Q: The target is a bacterial DUF2218 domain-containing protein: MMKSTTQIETVEGKRIAKRLLNHWKHKFEVEETEIYSKILMPTATVTLTAQQQHLEVIIENQQDDVERLEQVVIDHLNRMAQQEFAANWTHQE

The starting minibinder is: SSEELKALARELRAKSLYLAGIAEKIKAKIRQSDSPGMRGELEGELAEVRAPQAVFAAESRREYLPG

Folding the sequences together gives this model.
Amino acid sequence: MMKSTTQIETVEGKRIAKRLLNHWKHKFEVEETEIYSKILMPTATVTLTAQQQHLEVIIENQQDDVERLEQVVIDHLNRMAQQEFAANWTHQE
Amino acid sequence: SSEELKALARELRAKSLYLAGIAEKIKAKIRQSDSPGMRGELEGELAEVRAPQAVFAAESRREYLPG
């Protein structure tokens, strides 16, 4: 199990997370609360939590190749927000 | 269809979590083992679970996530 976390600088985290959740709910089960949006993938879980000036993204990946999903998530966030984000991922086993 | 994809993803996730749980139990037994012979046997059992996990993960990424 590998956990990866980033903080994306944005004040529009709630809107962006909602757009991503709506995009992926056609492929995956999702969970949405007032606090977070969660996408339940076969071998991973992606959790998005909007904060005042950041969108926190946590990926819990069963294998140690989390970098592929990191890039997929960022590419999707860029499309949902129509801008290019810088992401610095912190890994934890 | 969308509903068929979600149902398949749900089933795959359930199986993936089941295998991960077995792998974690085996890893705990390995950490507690004092015998090289027993540890070797447990590592063989772990490999039998990890091999299908890895194949399953690769297939899931290929089919559900764009490159």
């Amino acid at each position: 199990m590998m956990k990866s976390t980033t903080q994306i600088e944005t004040v529009e985290g709630k809107r962006i997370a909602k757009r991503l959740l709506n995009h992926w709910k056609h492929k995956f089960e999702v969970e949405e609360t007032e606090i977070y949006s969660k996408i339940l993938m076969p071998t991973a879980t992606v959790t998005l939590t909007a904060q005042q000036q950041h969108l926190e993204v946590i990926i819990e990946n069963q294998q140690d190749d989390v970098e592929r999903l990191e890039q997929v998530v960022i590419d999707h966030l860029n499309r949902m927000a129509q801008q290019e984000f810088a992401a610095n991922w912190t890994h934890q086993e | 269809s969308s509903e068929e994809l979600k149902a398949l993803a749900r089933e795959l996730r359930a199986k993936s979590l089941y295998l991960a749980g077995i792998a974690e139990k085996i890893k705990a037994k390995i950490r507690q083992s004092d015998s090289p012979g027993m540890r070797g046997e447990l590592e063989g059992e772990l490999a039998e679970v990890r091999a299908p996990q890895a194949v399953f993960a690769a297939e899931s990424r290929r089919e559900y996530l764009p490159g």

All structures and outcomes here are computed, so the verdicts reflect predicted interface scores, not measured affinities.

What does L12I do in the binder's first helix?

A: It is inferior by the score, so the starting design remains the template. Binder L12 rests against target P42, whereas the isoleucine variant cannot be placed reliably. The two side chains are the same size, which suggests that shape matters here.

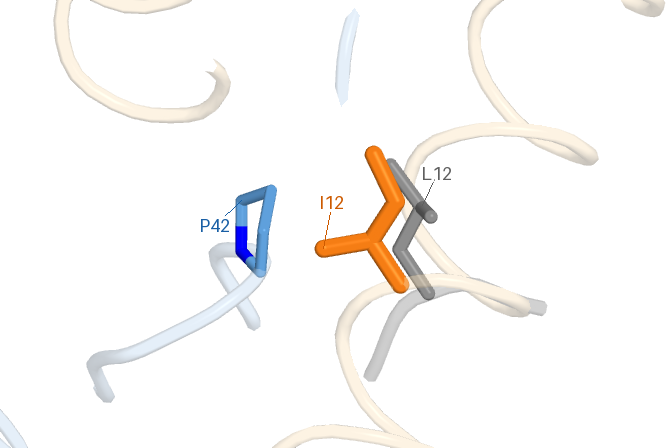
L12I beside target P42, with the old side chain gray, the new one orange and target residues blue. Each close-up shows one of several predicted models, with close polar atoms joined by dashes; only those that persist from model to model count as bonds in the text.

Q: What about Y64L, in the second helix?

A: This swap is superior by the score and enters the template. Tyrosine lies against target F28. Leucine keeps that contact, adds target P42 and hydrogen-bonds through its backbone to target K27. Binder L5 also gains a contact, while K6 and A9 lose some. A smaller nonpolar side chain may fit this patch more easily.

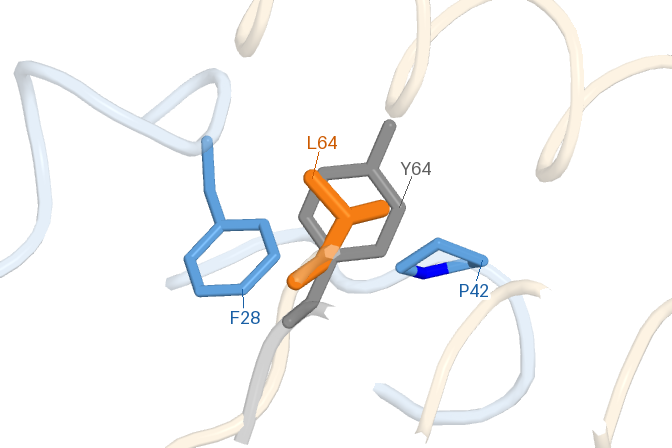
Y64L with target F28 and P42.

Q: How does A9F/L12V/A57T fare, changing both helices?

A: By the score, it is inferior. Binder F9 adds target P42 to alanine's contact with target F28, V12 still meets P42, and T57 hydrogen-bonds to target Q63, where alanine simply packed. These gains don't explain the decline, and no single swap can be blamed.

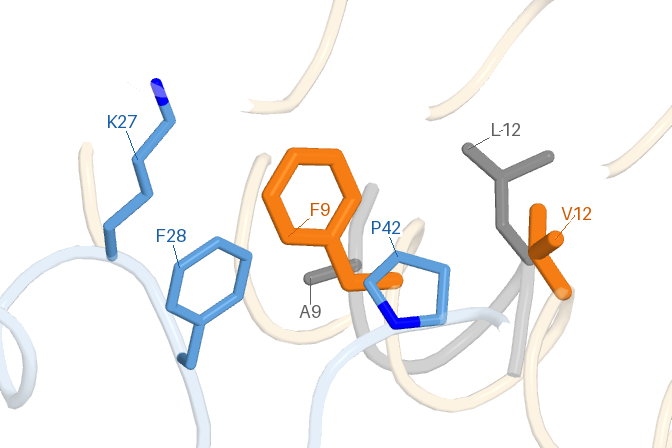
A9F and L12V with target K27, F28 and P42.

Q: And the charge reversal R61E in the second helix?

A: The variant is inferior by the score. Binder R61 sits against the similarly charged target R68, and glutamate turns that pairing into a salt bridge. This looks favorable, so the contacts leave the outcome unexplained.

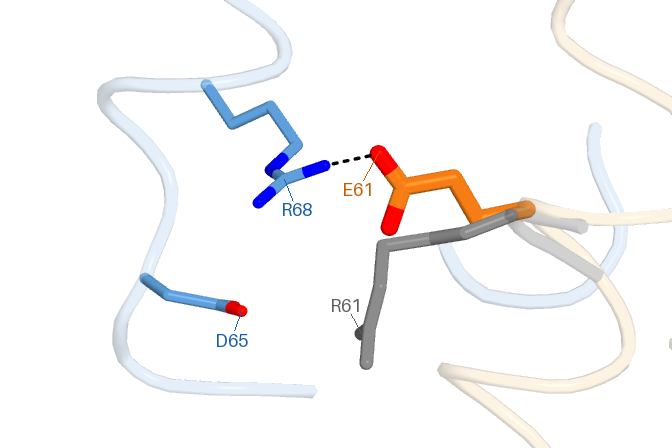
R61E near target D65 and R68.

Q: What happens with L12Y?

A: It is far inferior by the score, and no dependable pose emerges. Tyrosine's bulky ring may not fit where the binder's leucine meets target P42.

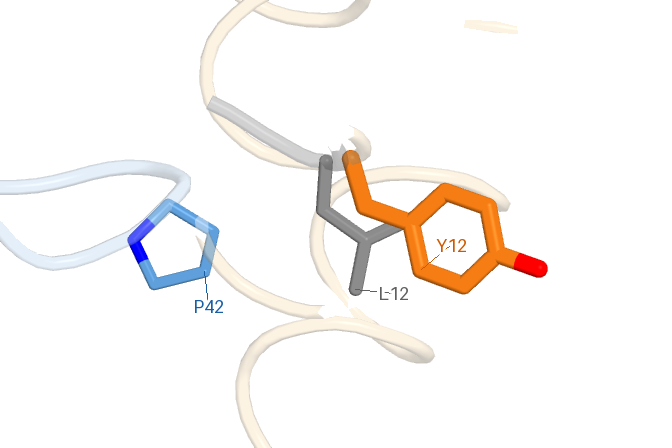
L12Y laid onto the template's pose, beside target P42.

Q: And a small residue there, L12A?

A: Alanine is inferior by the score too, with an uncertain pose. It is probably too short to reproduce leucine's packing against target P42.

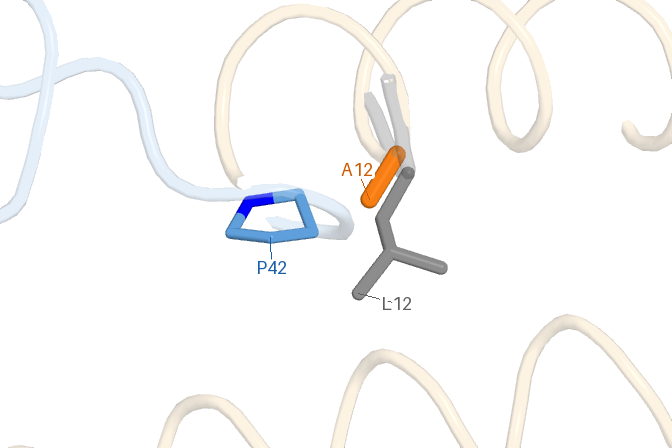
L12A beside target P42.

Q: What does S2G do at the start of the first helix?

A: The score rates it far inferior. Binder S2 hydrogen-bonds to the backbone of target H26, while the glycine variant has no trustworthy placement. Glycine lacks the hydroxyl and tends to loosen helices, and either could contribute.

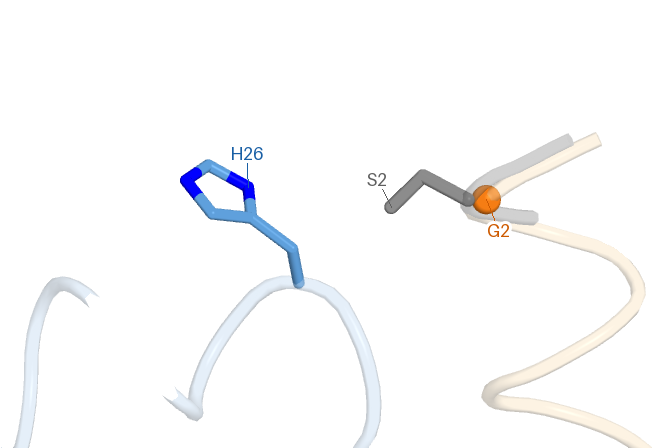
S2G next to target H26.

Q: How about A57Q in the second helix?

A: That variant is far inferior by the score. Binder A57 nestles against target Q63, and a longer, polar side chain may crowd the spot, though the new pose is too uncertain to tell.

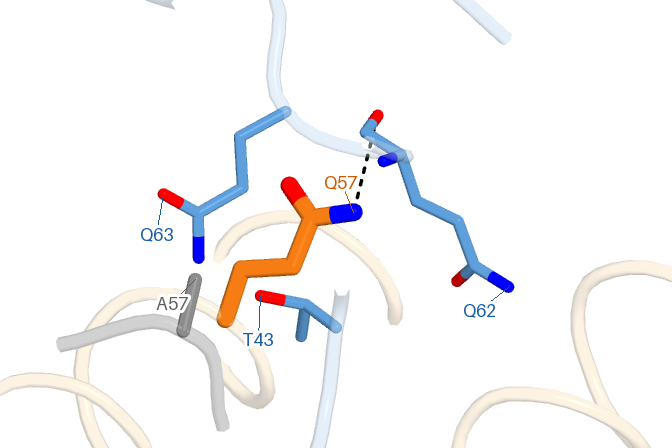
A57Q with target T43, Q62 and Q63.

Q: What comes of K6A in the first helix?

A: The result is far inferior by the score, and its docking is unresolved. Binder K6 lies along target H26 and K27. Lysine's long hydrocarbon stem plausibly supplies packing that alanine cannot.

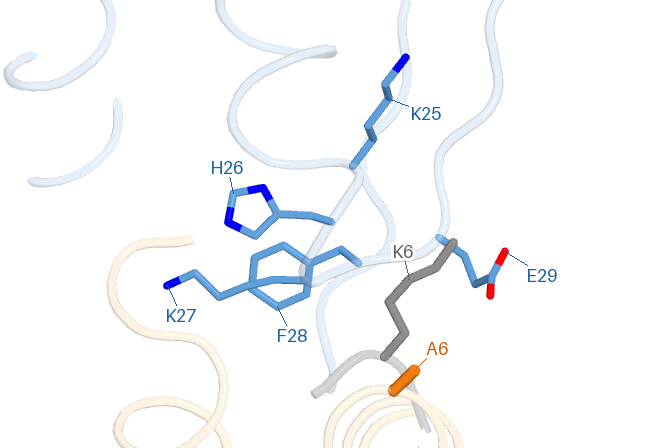
K6A laid onto the template's pose, with target K25 through E29.

Q: R13K, on the same helix, keeps the charge. How does it compare?

A: It is far inferior by the score. Binder R13 packs against target L40 and P42, and hydrogen-bonds to target T45 and the backbone of M41 and A44. Lysine gives no reliable pose, probably because its single amine cannot replace the several hydrogen bonds of arginine's broad guanidinium group.

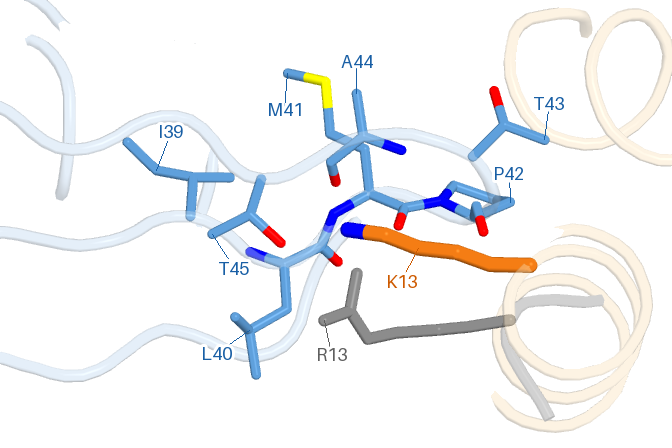
R13K laid onto the template's pose, with target I39 through T45.

Q: What about L64E?

A: By the score, glutamate is far inferior, and the binder's placement becomes doubtful. Binder L64 covers target F28 and P42, a nonpolar surface where burying a charge is likely to be costly.

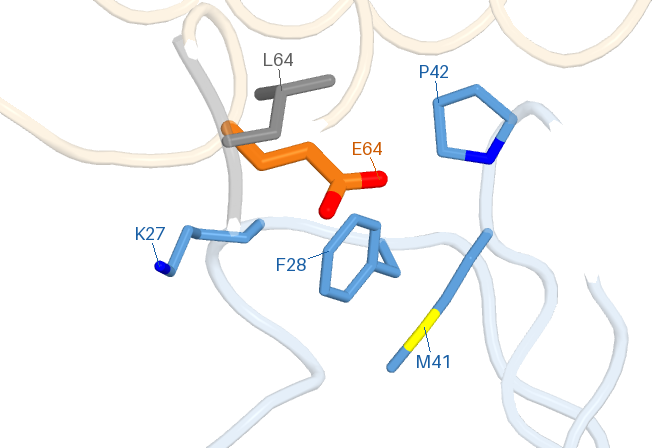
L64E laid onto the template's pose, with target K27, F28, M41 and P42.

Q: And P66E, in the binder's tail loop?

A: This swap is far inferior by the score. Proline only grazes target K27, V72 and H76, and the glutamate variant lacks a credible pose. Such light contacts don't account for so large a drop.

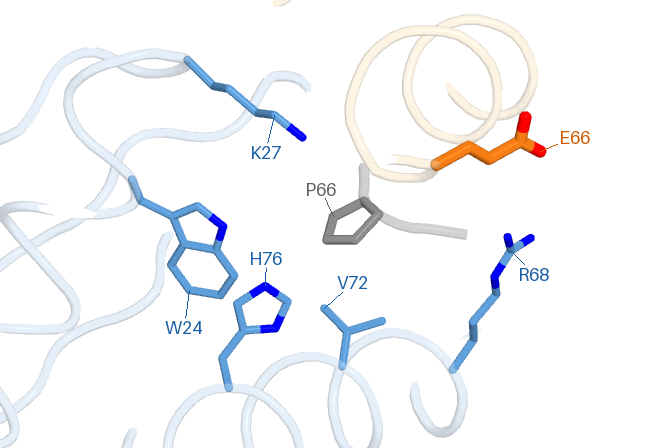
P66E among target W24, K27, R68, V72 and H76.

Q: How does F56V/R61E/G67D do, spanning the second helix and tail?

A: It is far superior by the score, and all three swaps join the template. Binder G67 has no lasting contact, whereas D67 forms a salt bridge with target K27 and hydrogen-bonds through its backbone to target H23, H76 and R79. Binder E61 again pairs with target R68, and neither residue at 56 engages the target steadily. An acidic tail plausibly suits this basic patch, and R61E alone is inferior, but no variant isolates G67D.

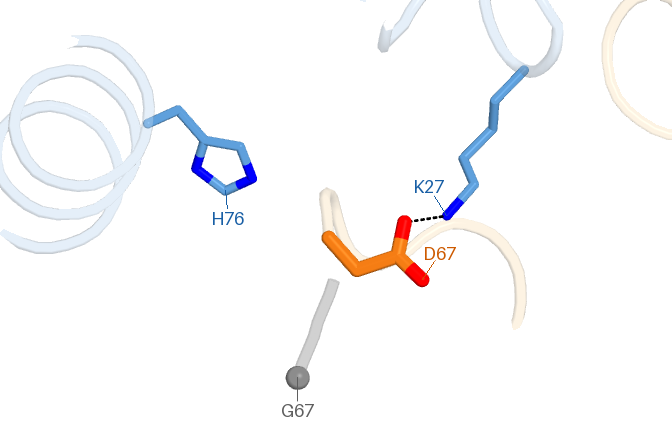
G67D with target K27 and H76, the old binder laid onto the new pose.

Q: What does L5K do in the first helix?

A: It proves far inferior by the score. Leucine packs against target K27, while lysine only brushes target H26 and K27, and binder D67 loses its bond to target H23. Poorer packing and repulsion between the lysines are both possible causes.

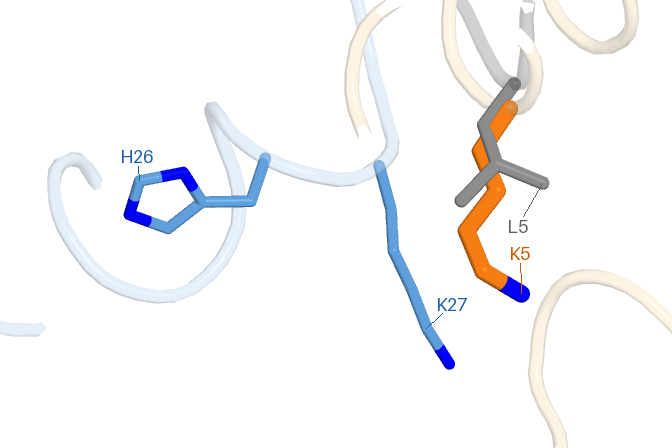
L5K beside target H26 and K27.

Q: And R39K/L64G/D67Q, in the second helix and tail?

A: The combination is far inferior by the score. Binder G64 merely skims target K27, where leucine meets both K27 and P42. Binder Q67 gives up the salt bridge and hydrogen bonds for a faint contact with target W24. Position 39 has no steady partner either way. Both losses could matter, but their effects can't be separated.

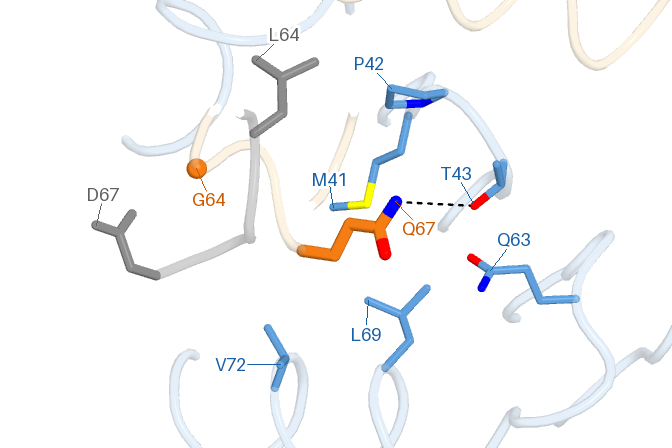
D67Q and L64G with target M41, P42, T43, Q63, L69 and V72, the old binder laid onto the new pose.

Q: What about L5V/K6Y/D67H?

A: This one also scores as far inferior. Binder V5 still meets target K27, and Y6 shifts from target H26 toward E29. Binder H67 hardly reaches target H76 and R79, losing aspartate's polar links, and binder S2 lets go of target H26. Losing the acidic tail may hurt, though the other swaps could too.

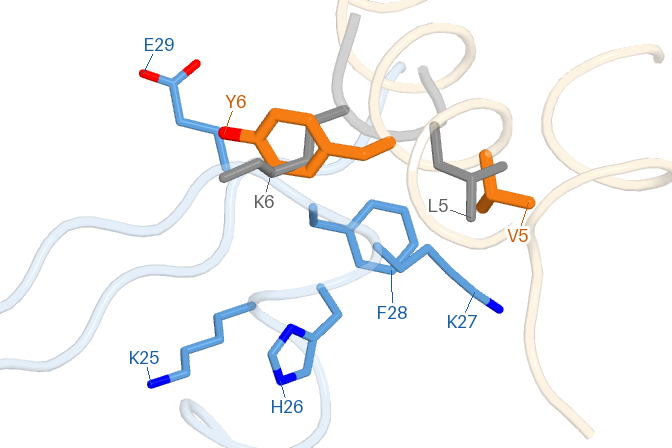
K6Y and L5V with target K25 through E29.

Q: How does L17F fare in the first helix?

A: Phenylalanine is inferior by the score. It packs against target Q62, which leucine only just reaches, so the contacts offer no clear reason.

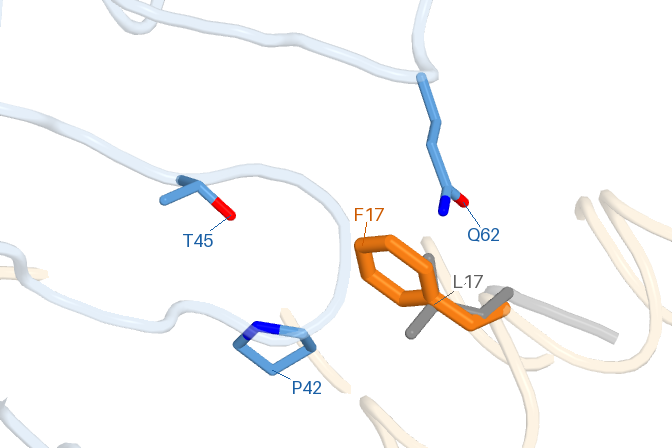
L17F with target P42, T45 and Q62.

Q: And P66F in the tail?

A: By the score it is far superior, and it becomes the template. Proline lies against target W24 and V72, yet phenylalanine has no persistent contact. Elsewhere, binder K27 and R50 gain salt bridges to target D64, and binder E24 bonds to the backbone of target M1. Binder D67 loses its backbone bonds to target H23 and H76. The benefit may come indirectly from a shifted pose, since the local contacts don't explain it.

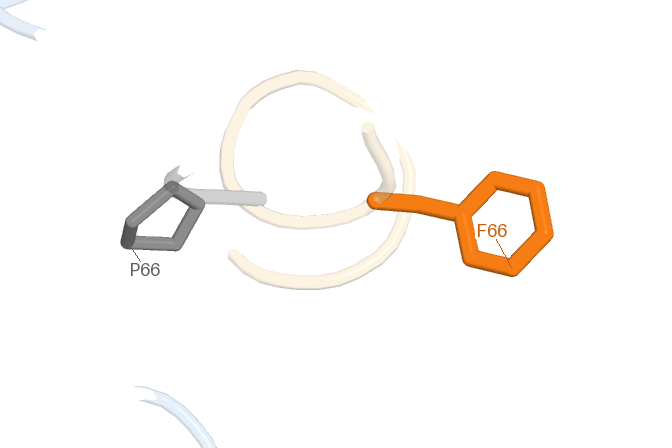
P66F, with the old binder laid onto the new pose and no target residue close enough to draw.

Q: What happens with S16Y/L17S/S60H, across both helices?

A: The variant is inferior by the score. Binder Y16 keeps target T43 but trades a hydrogen bond to target Q62 for packing, while S17 makes the opposite trade. Binder H60 adds target F28 and M41 to serine's contact with P42. However, binder E24, K27 and Q53 lose polar links to target M1, D64 and Q63, respectively. The bulkier side chains may displace the binder, but no swap is tested alone.

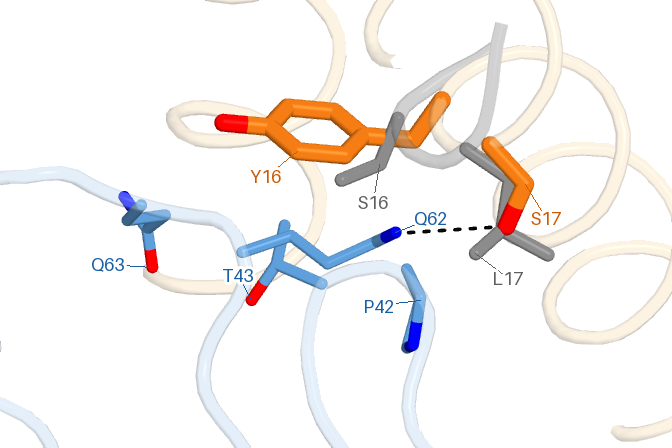
S16Y and L17S with target P42, T43, Q62 and Q63.

Q: Which design is best overall?

A: The template carrying F56V/R61E/Y64L/P66F/G67D is far superior to the start by the score, and its interface is confidently predicted. Its sequence is: SSEELKALARELRAKSLYLAGIAEKIKAKIRQSDSPGMRGELEGELAEVRAPQAVVAAESERELLFD

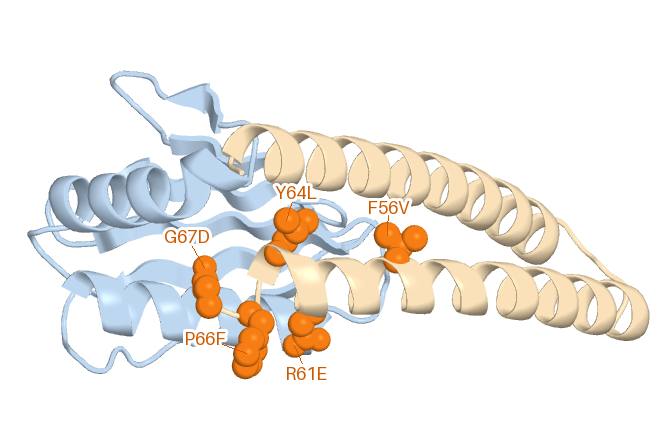
The final complex, with the target pale blue, the binder pale orange and side chains that differ from the start as orange spheres.

Q: What does this target want from a binder?

A: The predictions favor well-fitted packing around target F28 and P42, bordered by polar contacts. On the binder's first helix, that means leucine at 12 against P42 and arginine at 13 to hydrogen-bond with the surrounding target residues. Binder S2, L5 and K6 supply a hydroxyl, a nonpolar side chain and a long stem for target H26 and K27.

On the second helix, they favor a small alanine at 57 and leucine at 64. In the tail, they favor phenylalanine at 66, for unclear reasons, and aspartate at 67 facing target H23, K27, H76 and R79. The support for binder D67, like that for V56 and E61, comes only from combined swaps.

The predictions argue against lysine at binder position 5, glutamate at 64 or 66, trimming the side chains at 2 or 6, and even conservative replacements at 12 or 13. Nor do they reward every added contact, as L17F and the lone R61E show.